# Mutations at a nanobody interface with L-rhamnose mutarotase

Target, a bacterial L-rhamnose mutarotase: MEIRNQESRISNSQEQSMFSRGLCMKLRPGCYAEYKRYHDELWPELAKSMSDNDVSMAIFRHGDRLFLHTAAPSEEHWARSRNVDVLDKWHEVMKALLETDENGEIIFDDLETAFEFGIFKD

Starting binder, a nanobody (VHH): QVQLQESGGGLVQAGDSLRLSCAASGRNIRFGAMGWFRQAPGKEREFVAASNGITEYADSVKGRFTISRNNAKNTVYLQMNSLKPEDTAVYYCVAGNPLYGRISPGSTGGKYWGQGTQVTVSS

Predicted complex (target, then binder):
Amino acid sequence: MEIRNQESRISNSQEQSMFSRGLCMKLRPGCYAEYKRYHDELWPELAKSMSDNDVSMAIFRHGDRLFLHTAAPSEEHWARSRNVDVLDKWHEVMKALLETDENGEIIFDDLETAFEFGIFKD
Amino acid sequence: QVQLQESGGGLVQAGDSLRLSCAASGRNIRFGAMGWFRQAPGKEREFVAASNGITEYADSVKGRFTISRNNAKNTVYLQMNSLKPEDTAVYYCVAGNPLYGRISPGSTGGKYWGQGTQVTVSS
């Protein structure tokens, strides 16, 4: 017996998949107020790059840790949002506020996804 | 810490193909830009290719080189076809951090670099 489900109109799994990721960072001592100020006054080019690519982002603080969740319609939307010249200058500002390793690179922890629901599922 | 290990370099003849690999550890490559630079003897390091959902190539390699990746193996590749003596260089794998890192012709600094792998193309 042949199962006659409707053909998916989308054959490319990337068109249906939401890109969603979690990261953890650590603040340098005393830097939260300045970190928050930079985000409250987010540079217009960064804001535009994210909105043009349908990127959503929320950052939560607990102690000296920051927990970031970001979402976009696809990995390509995320990638385009990050591919802007001004991000290099922003990166240098953030190195002064966030803990770095011995090579001066900001330390990021990838967060394991424990649960997704709604627009993040399938 | 992000660590990058290149492999697949060697001595080949003009017109041959070669595939470079870069195994990453310490981070999932899905989050950030990955790319390749090269440095020929007596020349400055130059951009070759980048991948982060959007691919970009130096004009000198466009149509001959292809960057790709296997997320399950946490590995990025550079397929090099129709090699020329001018492609002789040390090839470096490069990773941008997952949030702020960019890899492009004009991008400098703030990147994780591999140790490099030698590619030599003889006529």

The site combined helical residues between target E75 and K95, strand residues including target R21, L23 and L68, and a loop running through target D101 to D110. Both chains are numbered sequentially, without an antibody numbering scheme.

All structures and binding outcomes here were computed, and none was measured in an assay. Each mutant was made from, and compared with, the best design so far, called the template.

## CDR2 and CDR1

Bearing E56Y in CDR2, the binder was predicted to bind more strongly. The glutamate had only grazed target N83, whereas the tyrosine formed a hydrogen bond with it, perhaps through its longer reach. Binder F31 lost its packing against target R21, but the mutant became the template.

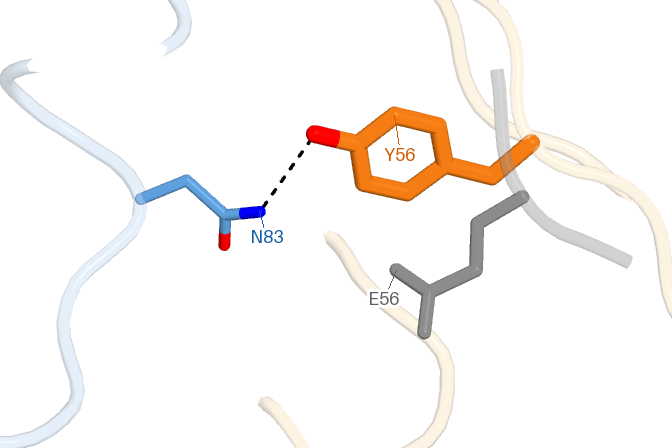
E56Y beside target N83, with the old side chain in gray, the new one in orange and target residues in blue. These views use one predicted model apiece and draw its polar contacts as dashes; the text goes by what most predictions agree on, which may be fewer bonds.

In the model, N28R in CDR1 appeared to boost binding, and it was carried forward. Both side chains made only marginal contact with target D110, so the benefit may have been indirect. Binder R30 gained packing on target R21 and a salt bridge with target E75, and binder Y100 gained a backbone hydrogen bond to target H91.

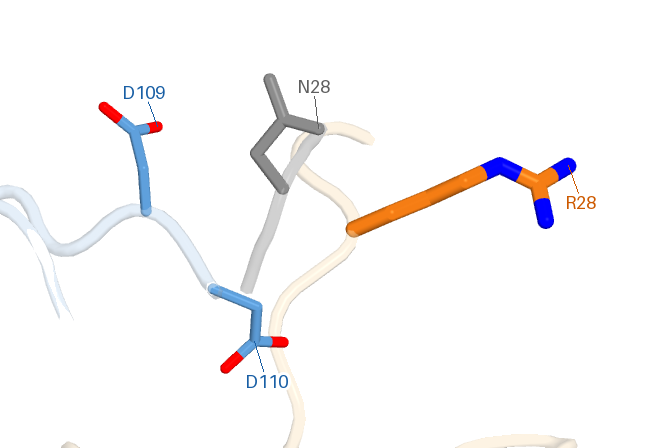
N28R with target D109 and D110.

The CDR1 mutation R30W was flagged as probably binding more loosely than the template. Despite lying near the like charge of target R21, the arginine had made backbone hydrogen bonds to target R21 and D110, along with its salt bridge. Tryptophan replaced these with packing on target F19, R21, L23 and D110, while binder Y56 and Y100 lost hydrogen bonds. The added packing apparently did not repay the polar losses.

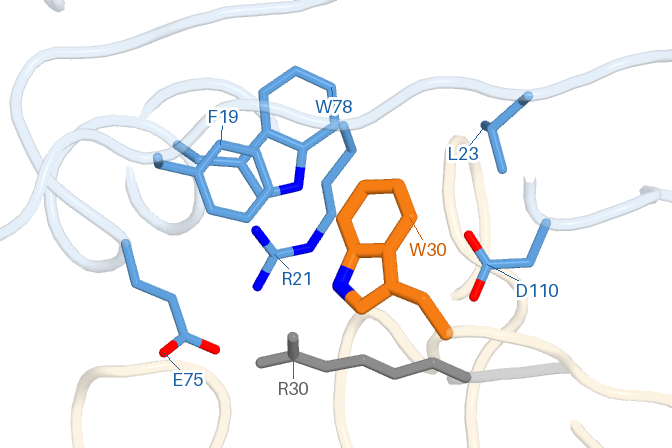
R30W among target F19, R21, L23, E75, W78 and D110.

## CDR3 along the target helices

With G109D in place, the template was expected to remain the better binder. The glycine had no steady target contact, and the aspartate brought a negative charge close to target E92, suggesting repulsion. The backbone hydrogen bond from binder Y100 to target H91 also disappeared.

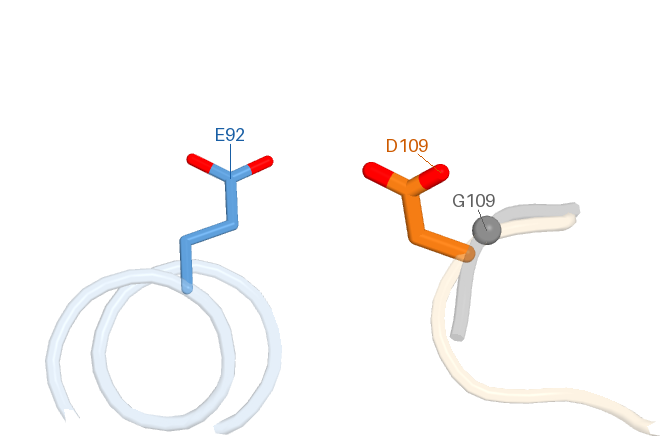
G109D near target E92.

Carrying R102P, the binder was predicted to bind far less strongly, and no reliable bound arrangement emerged. The arginine had formed salt bridges with target D85 and D88, hydrogen-bonded to target N83 and the V84 backbone, and packed on target V84, L87 and D88. Proline has neither the charge nor the reach for that network, and it may also have distorted the loop.

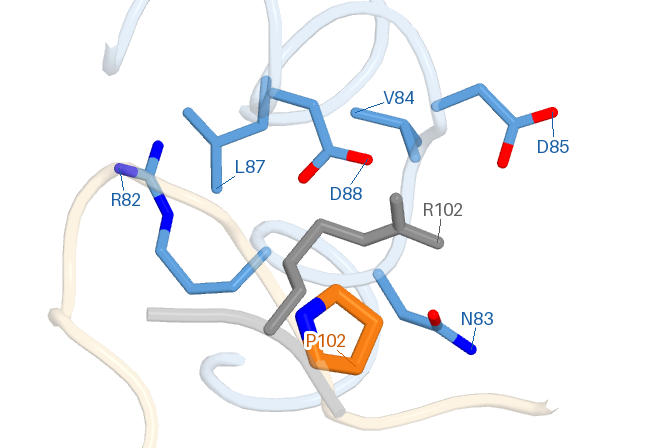
R102P overlaid on the template's pose, with target R82, N83, V84, D85, L87 and D88.

## Contacts with the target's D101–D110 loop

By computation, I29A in CDR1 appeared to improve binding, and this mutant became the template. Isoleucine had packed on target F108 alone, whereas the smaller alanine touched target F108, D109 and D110. Next to it, binder R28 gained packing on target I107 and a salt bridge with target D109, although it also approached the positive target R65. Binder R27 and R30 lost their salt bridges to target D109 and E75, respectively. Removing bulk probably let CDR1 settle closer to the target loop.

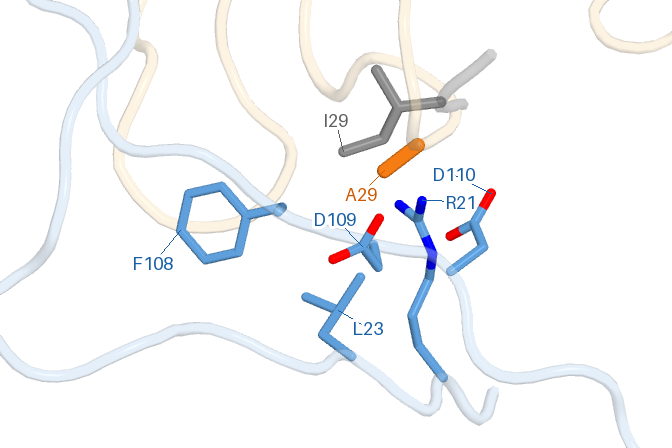
I29A with target R21, L23, F108, D109 and D110.

Y112R in CDR3 was marked as a probably weaker binder than the template. Tyrosine had hydrogen-bonded to target D101 and packed on target D101, N103 and E105. Arginine formed a salt bridge with target D101 but kept only the packing on target E105, and binder K111 lost its backbone hydrogen bond to that residue. The flat ring seemed to suit this acidic loop better than a complementary charge did.

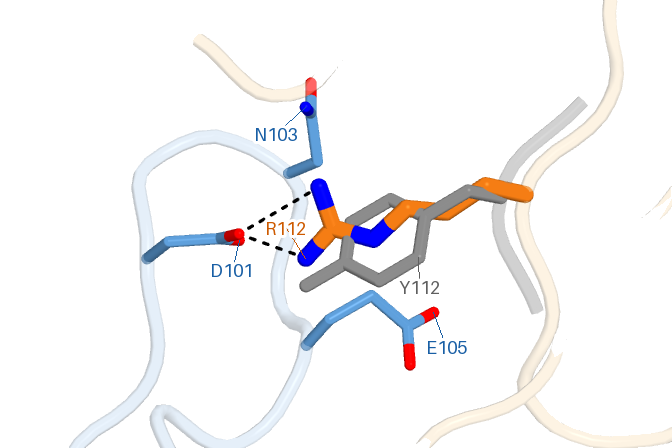
Y112R against target D101, N103 and E105.

## CDR3 around target F108 and H91

Once N97F was introduced, the template was predicted to be by far the better binder. Asparagine had hydrogen-bonded to target H91 while packing on target F108. The mutant could not be placed with confidence, plausibly because the ring was too large and offered no side-chain hydrogen bond.

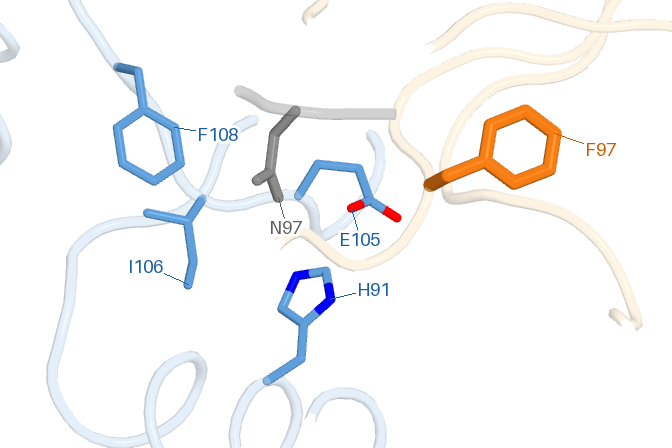
N97F overlaid on the template's pose, with target H91, E105, I106 and F108.

Bearing L99W, the binder was modelled as binding much less strongly, without a dependable pose. Leucine had sat against target L68, W78 and F108, with a backbone hydrogen bond to target R82. Tryptophan is also hydrophobic, so the likely problem was its size and shape in this pocket.

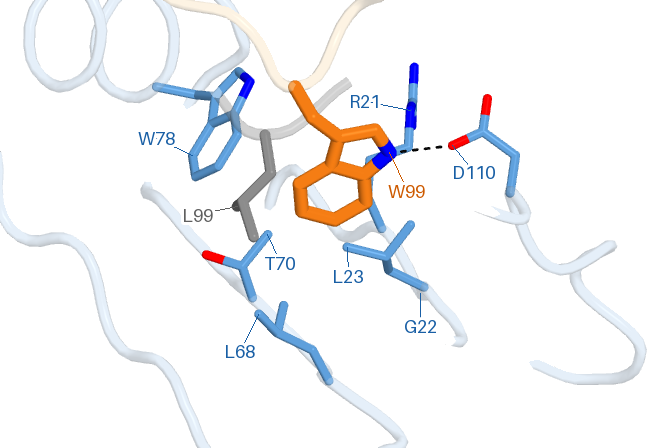
L99W among target R21, G22, L23, L68, T70, W78 and D110.

According to the prediction, G110R appeared to compromise binding severely, leaving the placement of the binder uncertain. Glycine had lain just within reach of target H91, K95 and E105. Arginine may have crowded that space, been repelled by the lysine, or disfavored a backbone shape available to glycine.

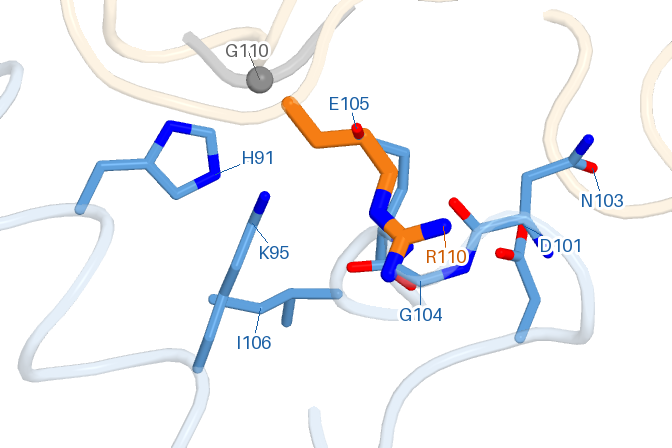
G110R overlaid on the template's pose, with target H91, K95, D101, N103, G104, E105 and I106.

## CDR2 and CDR3 at the helical surface

N52L in CDR2 was flagged as probably far looser in binding than the template. Leucine packed on target A79, which asparagine had only brushed. However, binder I54 lost its own packing on that residue, binder R28 lost a backbone hydrogen bond with target D110, and binder Y112 lost packing on target D101. These scattered losses suggested a shift of the whole binder, although the local contact did not explain so large a penalty.

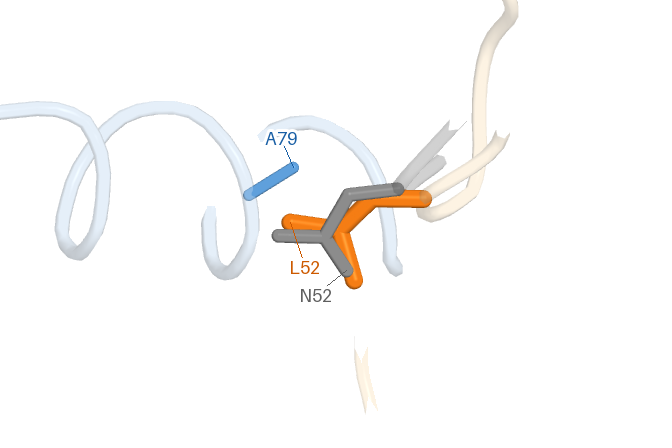
N52L beside target A79.

With G101E in CDR3, the template was expected to keep its lead in binding. Glutamate packed on target H91, which glycine had scarcely reached, but it lay near the like charge of target E105. Binder Y100 lost its backbone hydrogen bond, and binder R102 traded packing on target L87 and D88 for packing on target N83. The new side chain may thus have disturbed both neighbors.

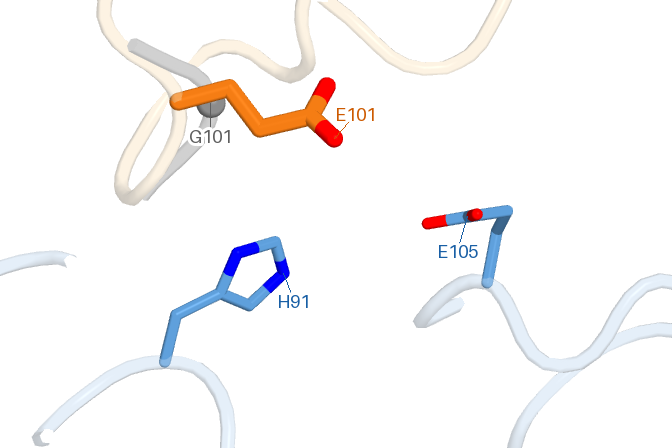
G101E with target H91 and E105.

## The apolar face under CDR3

Carrying Y100F, the binder was predicted to bind far more weakly, and no trustworthy pose was found. Tyrosine had packed on target W90, H91, M94, I106 and F108. Its hydrogen bond to target H91 was a backbone interaction, so the contacts did not explain why removing only the hydroxyl cost so much.

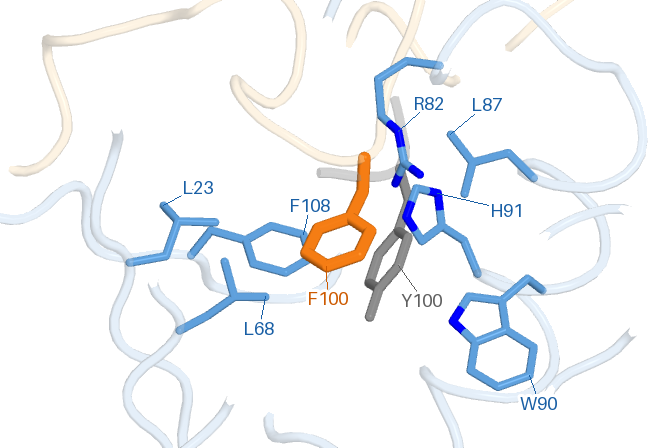
Y100F among target L23, L68, R82, L87, W90, H91 and F108.

In the model, P98K appeared to impair binding greatly, and the complex was poorly defined. Proline had packed on target R21, L23 and F108. Lysine would bring a flexible, positive side chain to a largely apolar patch bordered by an arginine.

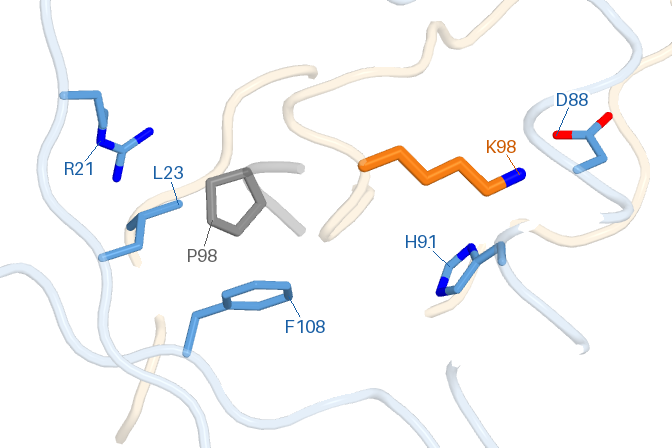
P98K overlaid on the template's pose, with target R21, L23, D88, H91 and F108.

P98T was marked as probably a much looser binder than the template, also without a reliable pose. Threonine is small and uncharged, so charge and length alone could not account for both results at this position. Proline's apolar ring and its restraint of the backbone were the more likely requirements.

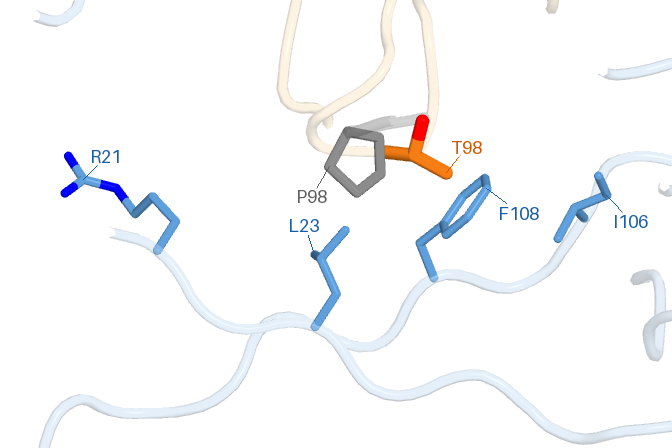
P98T with target R21, L23, I106 and F108.

With Y100R in place, the template was expected to remain the stronger binder, although the penalty was smaller than for Y100F. Arginine exchanged the tyrosine's packing and backbone hydrogen bond for a salt bridge with target D88. Binder N52 gained hydrogen bonds to target N83 and the A79 backbone, while binder R102 lost its hydrogen bond to target N83 and its packing on target V84. Together, the two mutants suggested that neither an aromatic ring nor a polar tip sufficed alone.

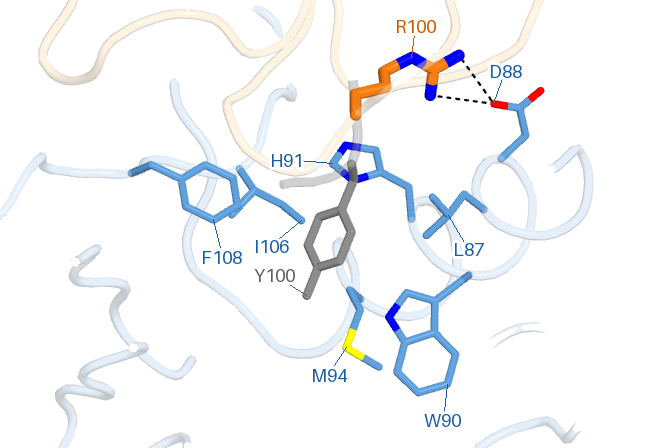
Y100R among target L87, D88, W90, H91, M94, I106 and F108.

## The resulting design and the target's preferences

The best design combined E56Y, N28R and I29A. It was predicted to bind far more strongly than the starting nanobody, with a confidently modelled interface, although the hydrogen bond from binder Y56 was no longer evident.

Final sequence: QVQLQESGGGLVQAGDSLRLSCAASGRRARFGAMGWFRQAPGKEREFVAASNGITYYADSVKGRFTISRNNAKNTVYLQMNSLKPEDTAVYYCVAGNPLYGRISPGSTGGKYWGQGTQVTVSS

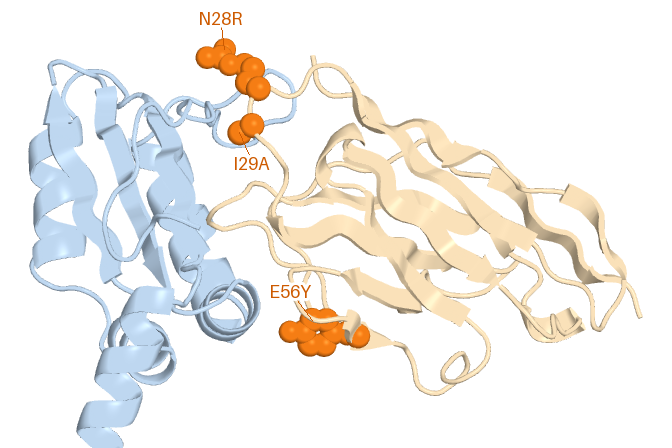
The final complex, with the target in pale blue, the binder in pale orange and side chains that differ from the start as orange spheres.

The predictions favored an interface carried by CDR3: a small polar N97 reaching target H91, a rigid P98 and a moderately sized L99 on the apolar surface around target F108, and tyrosine at position 100. They favored binder R102 against target D85 and D88, and binder Y112 on the acidic loop. In CDR1, they favored a small residue at 29 between arginines at 28 and 30, lying along target I107 to D110. In CDR2, they preferred asparagine to leucine at 52 and tyrosine to glutamate at 56.

The predictions disfavored extra bulk at binder positions 97, 99 and 110, acidic side chains at 101 and 109 near target glutamates, and the exchange of either CDR3 tyrosine's broad packing for a single salt bridge.